Designing a minibinder for D-aminoacyl-tRNA deacylase

The target, D-aminoacyl-tRNA deacylase: MKIVIQRVSEASVAIEGEIVGAIQKGLLLLVGFGPEDGQEDVDYAVRKITQMRIFSDAEDKMNLSLLDIKGSILSISQFTLFANTKKGNRPAFTEAAKPEMASQLYEQFNQALSAFCPLERGVFGADMKVSLVNDGPVTIILDTKNR

The starting binder: SAEEEAIIADFKAKMEELAALSEAGELPDNAKQIYLNIMIDLADKIHAAYADEPGEIDVIIENGKQPFAFDNSPDGRNPDFTLKKQPVPVRVRR

Co-folded model of the target and the binder:
Amino acid sequence: MKIVIQRVSEASVAIEGEIVGAIQKGLLLLVGFGPEDGQEDVDYAVRKITQMRIFSDAEDKMNLSLLDIKGSILSISQFTLFANTKKGNRPAFTEAAKPEMASQLYEQFNQALSAFCPLERGVFGADMKVSLVNDGPVTIILDTKNR
Amino acid sequence: SAEEEAIIADFKAKMEELAALSEAGELPDNAKQIYLNIMIDLADKIHAAYADEPGEIDVIIENGKQPFAFDNSPDGRNPDFTLKKQPVPVRVRR
């Protein structure tokens, strides 16, 4: 399971010109699932996202978690995180989980996160337009297979 | 370490090349996907360099204050994606 985590002051997702999810301060997640992913990977990702100290305290040190700042999550499915970008005109996505498995894991992941903080999301498999304002800016690459 | 520094230097060179293409208006249609893959490859290489060391590590990319907009389509195209030249510090935190 691979996640690109971006600290944001605001973020939104639009489908066919309509905003379907929006947050203020928190995290934008780009989430992809591999064929060997399961509940253990989801549990690890939820722990890291909720507990990782990546928000600045009053002394400008990354000592605060998403929960300490009462932040929100915008969760976006991104299967192209498993793209093979070797030579060719288009990336191969053969290393990603099948759509049904990925959709089920995505629902489980979002449901688990929503127990901790407000969560907004896009629609799995839709053409989405994502907008964000980076906060600070911090990007973390999480791979549940590289702990 | 020297290995970590080399990995980070290669990442920065790739980010600078991509930013130069953006400023010249020469980004390929899949530039967002290339950007994501550069970041993923950095994280993979750093984790491999620390594979024999105990504990978890965090790879933190300080990619500058800029608004992003992108299409999240299956083919990875994002014609609205842009990137400006800026320092991109990397922190490896244990």
């Amino acid at each position: 399971m691979k996640i690109v985590i971006q600290r944001v002051s605001e973020a939104s997702v639009a489908i066919e010109g309509e905003i379907v999810g929006a947050i203020q301060k928190g995290l934008l997640l780009l989430v992809g699932f591999g064929p060997e992913d399961g509940q253990e990977d989801v549990d690890y990702a939820v722990r890291k996202i909720t507990q990782m100290r990546i928000f600045s305290d009053a002394e400008d040190k990354m000592n605060l978690s998403l929960l300490d700042i009462k932040g929100s999550i915008l969760s976006i499915s991104q299967f192209t995180l498993f793209a093979n970008t070797k030579k060719g005109n288009r990336p191969a996505f053969t290393e990603a989980a099948k759509p049904e498995m990925a959709s089920q894991l995505y629902e489980q992941f979002n449901q688990a996160l929503s127990a901790f903080c407000p969560l907004e999301r896009g629609v799995f498999g839709a053409d989405m337009k994502v907008s964000l304002v980076n906060d600070g800016p911090v990007t973390i690459i999480l791979d549940t297979k590289n702990r | 370490s020297a290995e970590e520094e080399a990995i980070i230097a290669d990442f920065k060179a790739k980010m600078e090349e991509l930013a130069a293409l953006s400023e010249a208006g020469e980004l390929p249609d899949n530039a967002k996907q290339i950007y994501l893959n550069i970041m993923i490859d950095l994280a993979d290489k750093i984790h491999a360099a620390y594979a024999d060391e105990p504990g978890e590590i965090d790879v933190i990319i300080e990619n500058g204050k800029q608004p992003f907009a992108f299409d999240n389509s299956p083919d990875g195209r994002n014609p609205d994606f842009t990137l400006k030249k800026q320092p991109v510090p990397v922190r490896v935190r244990r």

Every structure and binding outcome here is a computational prediction, and none comes from an experiment.

1. What does N37G/I60T/P74L do to the starting binder, our first baseline? It is predicted to be very harmful. Gly37, in the binder's second helix, cannot keep asparagine's hydrogen bond to target Thr85. In the first strand, Thr60 gives up isoleucine's packing against target Met62, while Leu74, in a loop, only grazes the target. The binder shifts and its Gln33 loses hold of target Thr80, but no single substitution can be blamed.

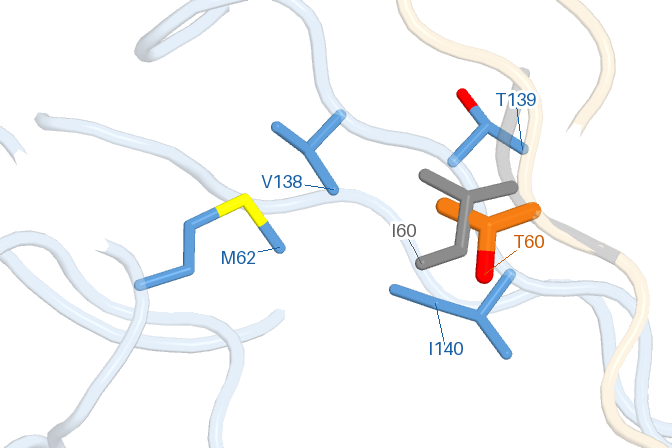
I60T near target Met62, Val138, Thr139 and Ile140, with the old side chain gray, the new one orange and target residues blue. In every panel, a dashed line is a polar contact in that particular model; the description keeps to bonds found in a majority of the models.

2. How does the second helix take Q33N/L36W? The pair is predicted to be harmless, with no gain to carry forward. The shorter Asn33 loses glutamine's hydrogen bonds to target Thr80. Meanwhile Trp36 rests against target Val4, Gln6 and Leu30, where leucine made only light contact with the target. The added packing may offset the lost bonds.

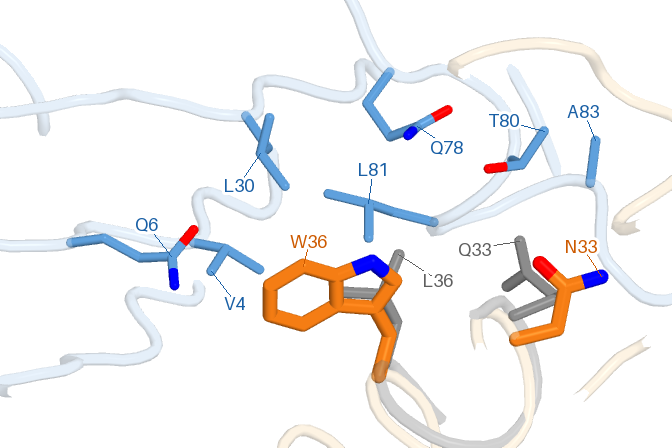
Q33N/L36W beside target Val4, Gln6, Leu30 and Thr80.

3. What about L36F/F68L, which moves a ring from the second strand to the helix? The predicted effect is neutral, so the baseline stays. Phe36 settles against the target's nonpolar Val4, Leu30 and Leu81. Leu68 keeps phenylalanine's contact with target Leu132 and adds a backbone hydrogen bond to it. Extra contacts do not necessarily make a better design.

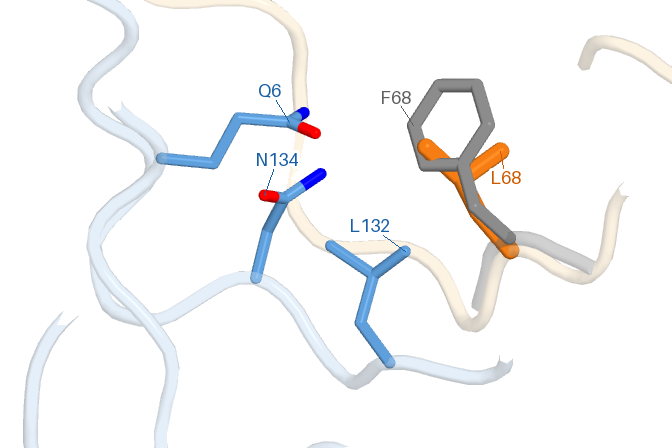
F68L with target Gln6, Leu132 and Asn134.

4. Can the binder accommodate L36E/I60A/G64S? This candidate is predicted to be severely harmful, and it has no reliable modelled placement on the target. The old contacts suggest why: Glu36 would bring a charge near target Val4 and Leu81, and Ala60 would remove most of the side chain that met target Met62. Ser64 replaces a loop glycine that had little contact.

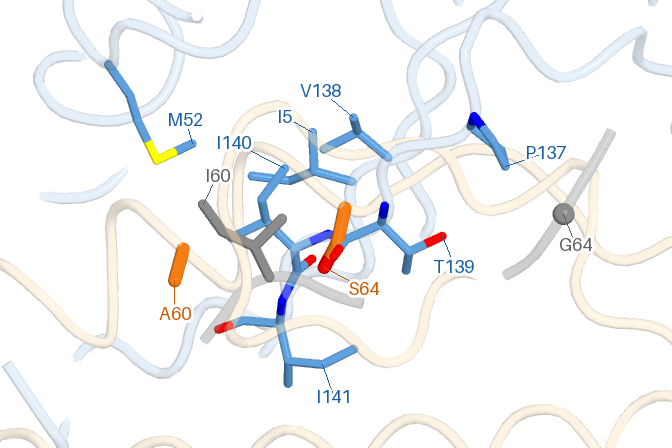
I60A/G64S laid onto the baseline's pose, near target Met52, Pro137, Thr139 and Ile140.

5. Does A69G/S73A matter? It is predicted to be harmless but no improvement, and is not kept. Binder position 69, in the second strand, brushes target Val130 before and after, as loop position 73 does target Asp127. Trimming these small side chains probably costs little because they were doing little.

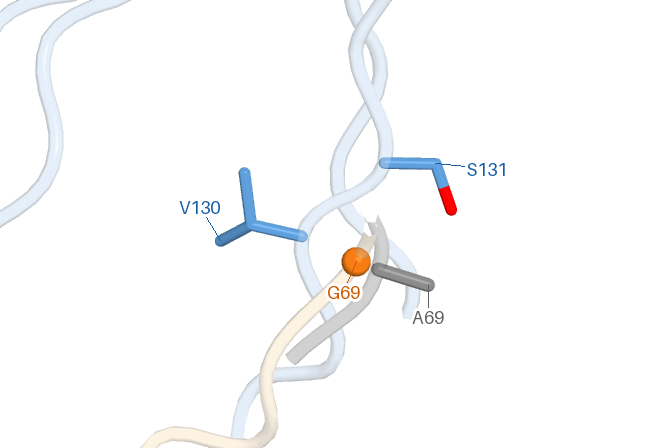
A69G next to target Val130 and Ser131.

6. What follows from E56W/Q66K? The prediction is that it does great harm, leaving the binder's position uncertain. In the baseline, the binder's loop residue Glu56 forms salt bridges with Arg47 and Lys48 on a target helix, which tryptophan cannot do. That is a plausible cause, although Lys66 also replaces a strand residue whose backbone bonded to target Asn134.

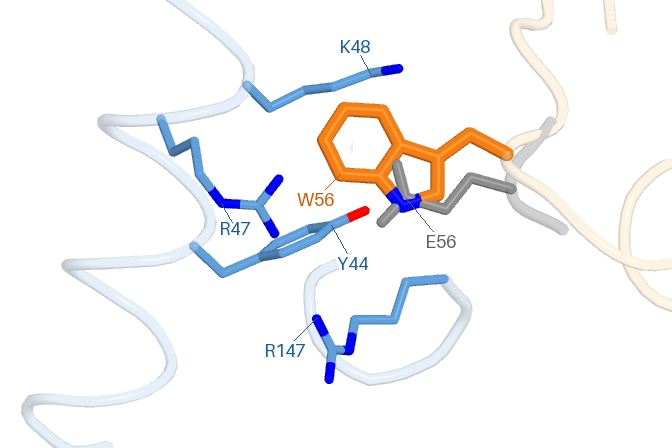
E56W among target Tyr44, Arg47, Lys48 and Arg147.

7. How does V59L/K65Y fare? It is predicted to be helpful and becomes the baseline. Just before the binder's first strand, Val59 only skimmed the target, whereas Leu59 lies against target Ile141 and hydrogen-bonds to its backbone. Binder Ile57 also gains a backbone bond with target Arg147. Tyr65 makes no lasting contact, so leucine's longer nonpolar reach is the likelier explanation, though it is not tested alone.

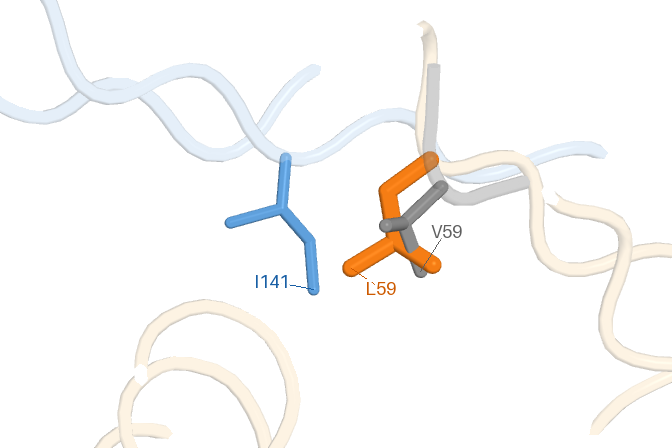
V59L beside target Ile141.

8. Where does N37Q/N63Q/Y65R take this baseline? It is predicted to be strongly harmful. Arg65 gains a salt bridge with target Asp135, and Gln37 stays in light contact. But Gln63 loses the backbone bond that asparagine made with target Pro137, and binder Ile57 and Leu59 lose theirs to the target too. The new charge pair apparently cannot make up for the other changes.

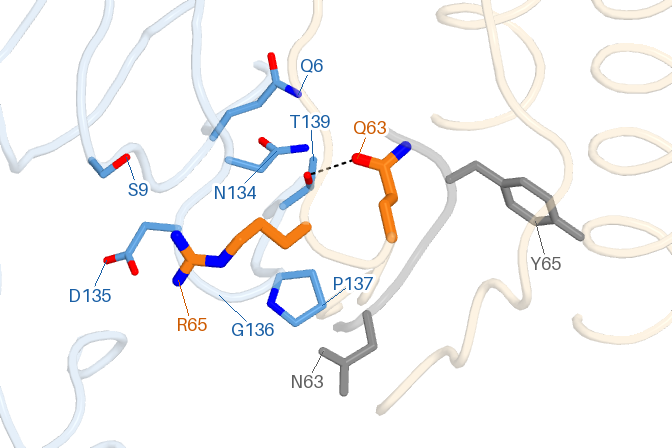
N63Q/Y65R near target Asn134, Asp135, Pro137 and Thr139.

9. What happens with Q33L/L42M in the second helix? The pair is predicted to be harmful. Leu33 touches target Thr80 and Phe93 but cannot make glutamine's hydrogen bonds to Thr80, and Met42 just reaches target Ile141. Those bonds may matter here, since candidate 2 lost them without penalty while also gaining a tryptophan's packing.

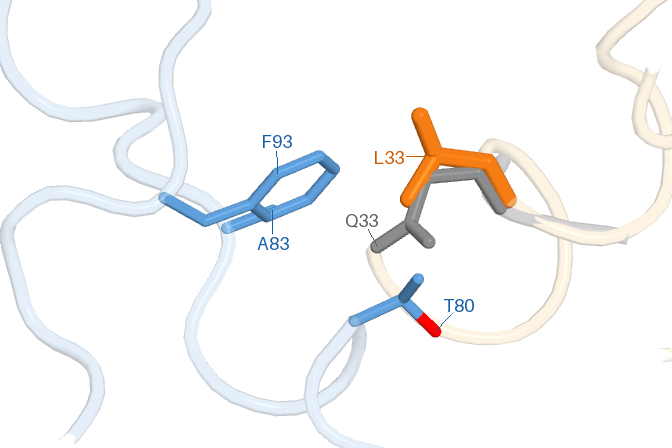
Q33L with target Thr80, Ala83 and Phe93.

10. What is the effect of G64P/A69E/S73N, in and around the second strand? It is predicted to be helpful, and all three substitutions enter the baseline. Unlike alanine, Glu69 lies along the target's positively charged Lys129 and hydrogen-bonds to its Ser131. Asn73 sits more snugly against target Asp127 than serine did. Pro64 remains at the fringe of target Pro137 and may stiffen its loop. The credit cannot be divided among them.

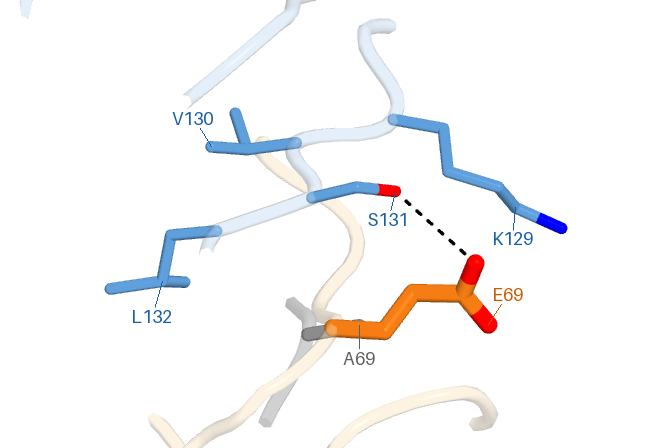
A69E alongside target Lys129, Val130, Ser131 and Leu132.

11. Is there room for I40A/I61R? This pair is predicted to be very harmful, and no dependable complex emerges. Binder Ile40, in the second helix, lay loosely near target Val4, Leu81 and Ile141, while Ile61 paired its backbone with target Thr139 and leaned on Ile141. Shrinking one isoleucine and replacing the other with a charge probably disrupts the cover over this nonpolar surface.

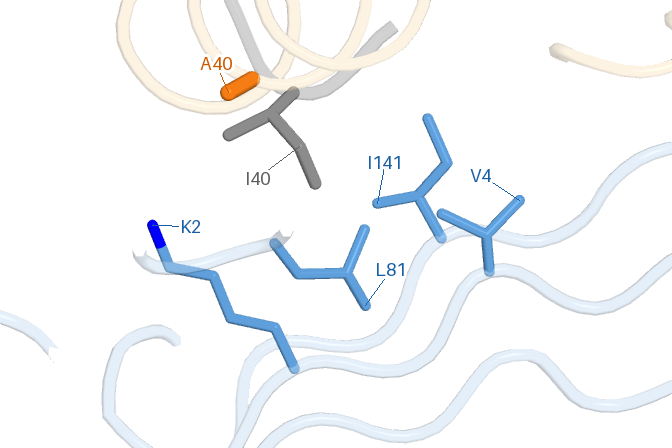
I40A laid onto the baseline's pose, near target Lys2, Val4, Leu81 and Ile141.

12. How does the design respond to Q33F/D58S/F70W? The predicted harm is large. Phe33 spreads over target Thr80, Pro91 and Phe93 but makes no hydrogen bonds. Ser58 reduces a salt bridge with target Lys48 to a hydrogen bond and loses contact with Met52. Trp70, though bigger than phenylalanine, keeps target Leu30 and Val130 while losing Leu28 and Leu132. Any of these could contribute.

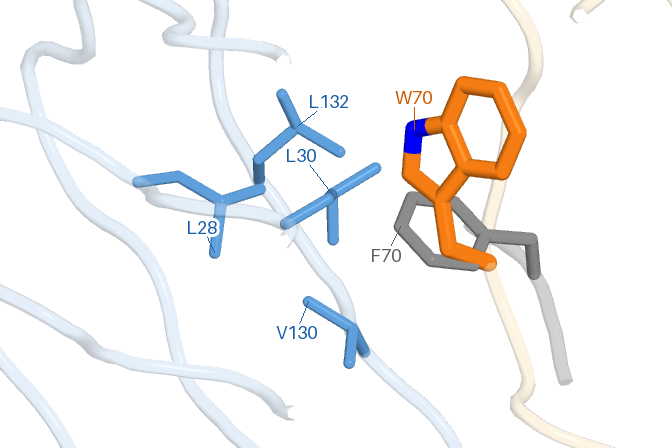
F70W facing target Leu28, Leu30, Val130 and Leu132.

13. What comes of A43V/N63D/D80L? It is predicted to be highly harmful. Val43, in the second helix, meets target Ile141 as alanine did, and Asp63 gains a backbone bond with target Pro137. Leu80, however, drops the loop aspartate's salt bridge to target Lys129. That loss is a reasonable suspect, though binder residues 58 to 60 also lose contacts.

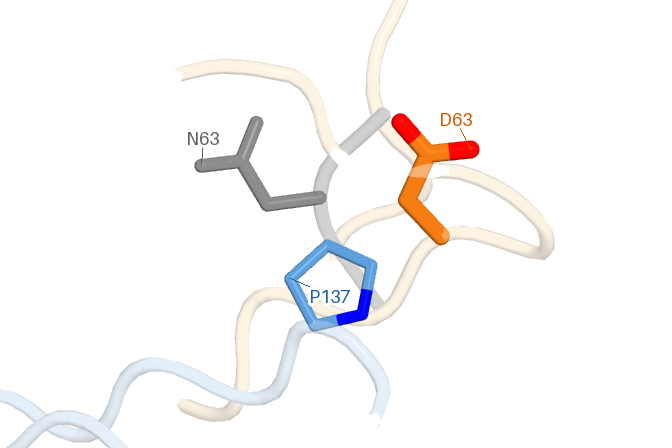
N63D beside target Pro137, with the old binder laid onto the new pose.

14. And N37Q/N63Q, with Tyr65 left in place? The pair is predicted to be helpful and joins the baseline. The contacts do not explain this well: Gln37 loses asparagine's hydrogen bond to target Thr85, Gln63 only grazes target Pro137, and binder Leu59 loses its backbone bond to target Ile141. Binder Leu36 does gain packing against target Val4 and Leu30. The contrast with candidate 8 casts suspicion on Arg65, but the baseline has also changed since then.

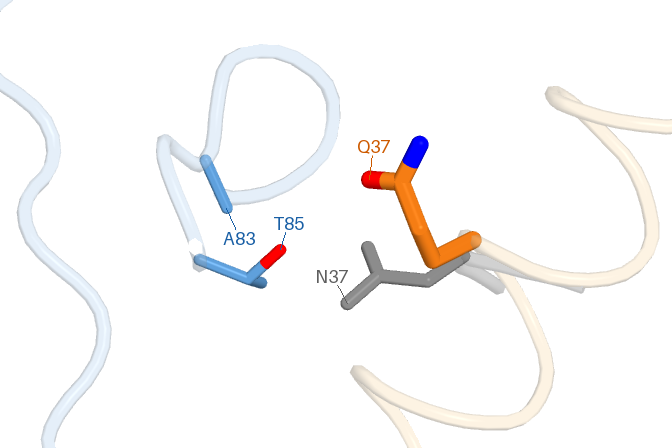
N37Q near target Ala83 and Thr85.

15. Do the substitutions D58E/F70I make a difference? They are predicted to be very harmful. Glu58 preserves the salt bridge to target Lys48 and the contact with Met52. Ile70 keeps its backbone bond to target Val130 and still meets Leu132, but no longer fills the space against Leu30 and Val130. Together with candidate 12, this suggests that phenylalanine's shape suits the patch, although position 58 changes both times.

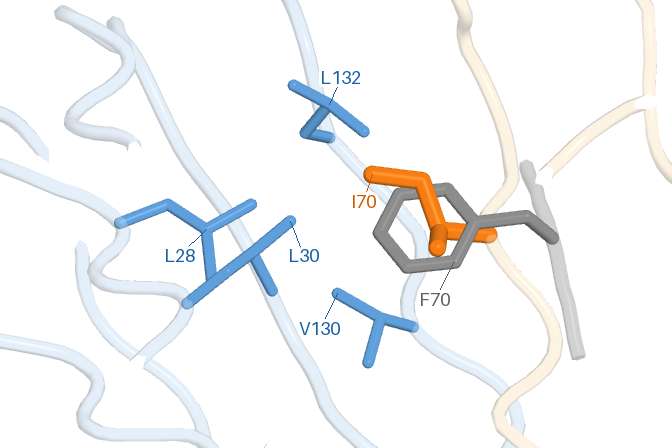
F70I with target Leu28, Leu30, Val130 and Leu132.

16. What does L36Q/P67G/R93A bring? Severe harm is predicted, with no trustworthy binding arrangement. Binder Leu36 was nestled against target Val4, Leu30, Gln78 and Leu81, a mostly nonpolar site likely to suit glutamine poorly. Gly67 may also loosen the second strand where proline's backbone bonded to target Asn134. Ala93 replaces an arginine that scarcely reached target Met62.

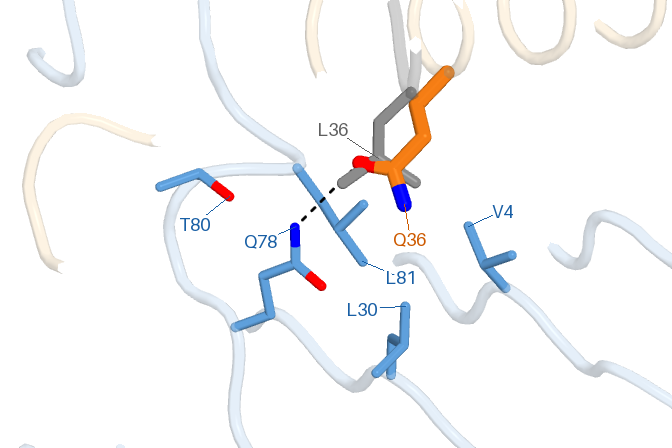
L36Q laid onto the baseline's pose, among target Val4, Leu30, Gln78 and Leu81.

17. How does D44N/E69Y/D80L, which removes three negative charges, turn out? It is predicted to be strongly harmful. Asn44, in the second helix, ends the close approach of like charges at target Asp143. But Tyr69 and Leu80 make no stable contact, whereas both acidic residues had engaged target Lys129. Losing that lysine's partners probably outweighs any relief.

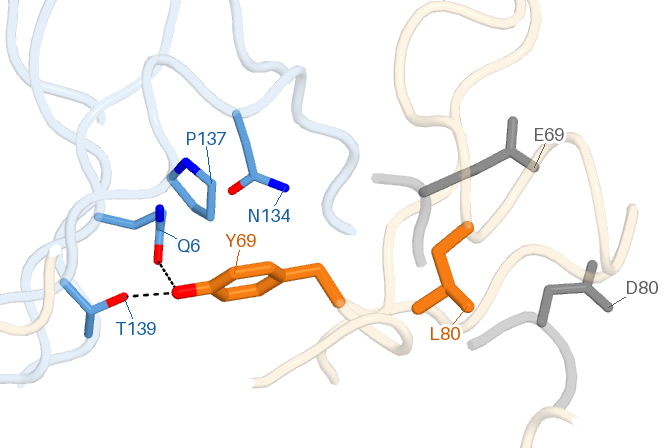
E69Y/D80L, with target Gln6, Asn134, Pro137 and Thr139 drawn and the old binder laid onto the new pose.

18. What if the same positions become D44E/E69P/D80I? This too is predicted to be very harmful. Glu44 trades the repulsion from target Asp143 for a salt bridge with target Lys2, yet Pro69 and Ile80 both let go of target Lys129, and the binder shifts. Proline, lacking a backbone NH, may also distort the second strand.

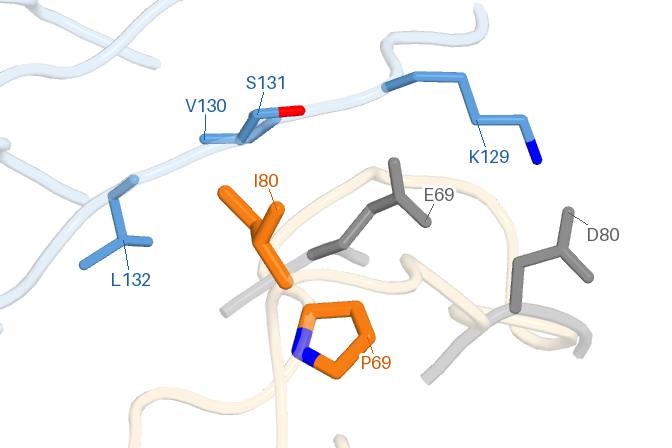
E69P/D80I near target Lys129, Val130, Ser131 and Leu132.

The best design is candidate 14, carrying N37Q/V59L/N63Q/G64P/K65Y/A69E/S73N. It is predicted to be a large improvement on the start, and its interface is modelled with confidence.

Its sequence: SAEEEAIIADFKAKMEELAALSEAGELPDNAKQIYLQIMIDLADKIHAAYADEPGEIDLIIEQPYQPFEFDNNPDGRNPDFTLKKQPVPVRVRR

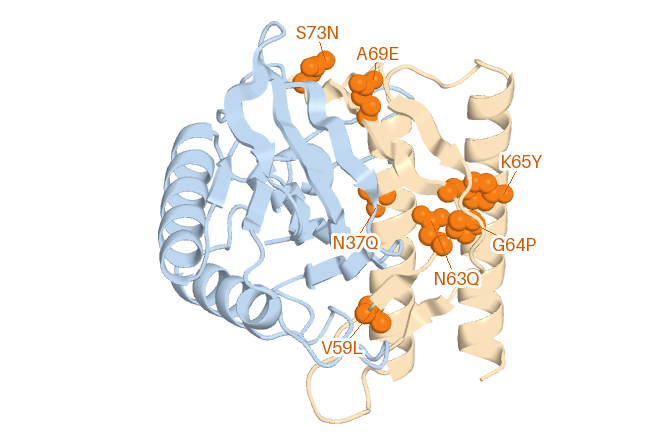
The final complex, with the target pale blue, the binder pale orange and side chains that differ from the start as orange spheres.

The predictions favor a binder that pairs its backbone with the target's strands and covers the nonpolar surface nearby. Binder Ile61 pairs with target Thr139, and binder Phe68, Phe70 and Asn72 with target Leu132, Val130 and Met128. For packing, they favor a sizeable hydrophobic side chain at binder position 36, facing target Val4, Leu30 and Leu81, isoleucines at 40, 60 and 61, leucine at 59, and phenylalanine at 70 against target Leu30, Val130 and Leu132.

Around this core, they favor acidic residues at binder positions 56 and 58 for target Arg47 and Lys48, and at 69 and 80 for target Lys129. Glutamine at binder position 33 supplies hydrogen bonds to target Thr80.

They disfavor polar or charged side chains at binder position 36, shrinking its interface isoleucines, reshaping its Phe70, and replacing Gln33 or the acidic partners of the target's basic residues with hydrophobic groups. Because every candidate combines substitutions, these preferences are inferences from patterns, and no one position is tested alone.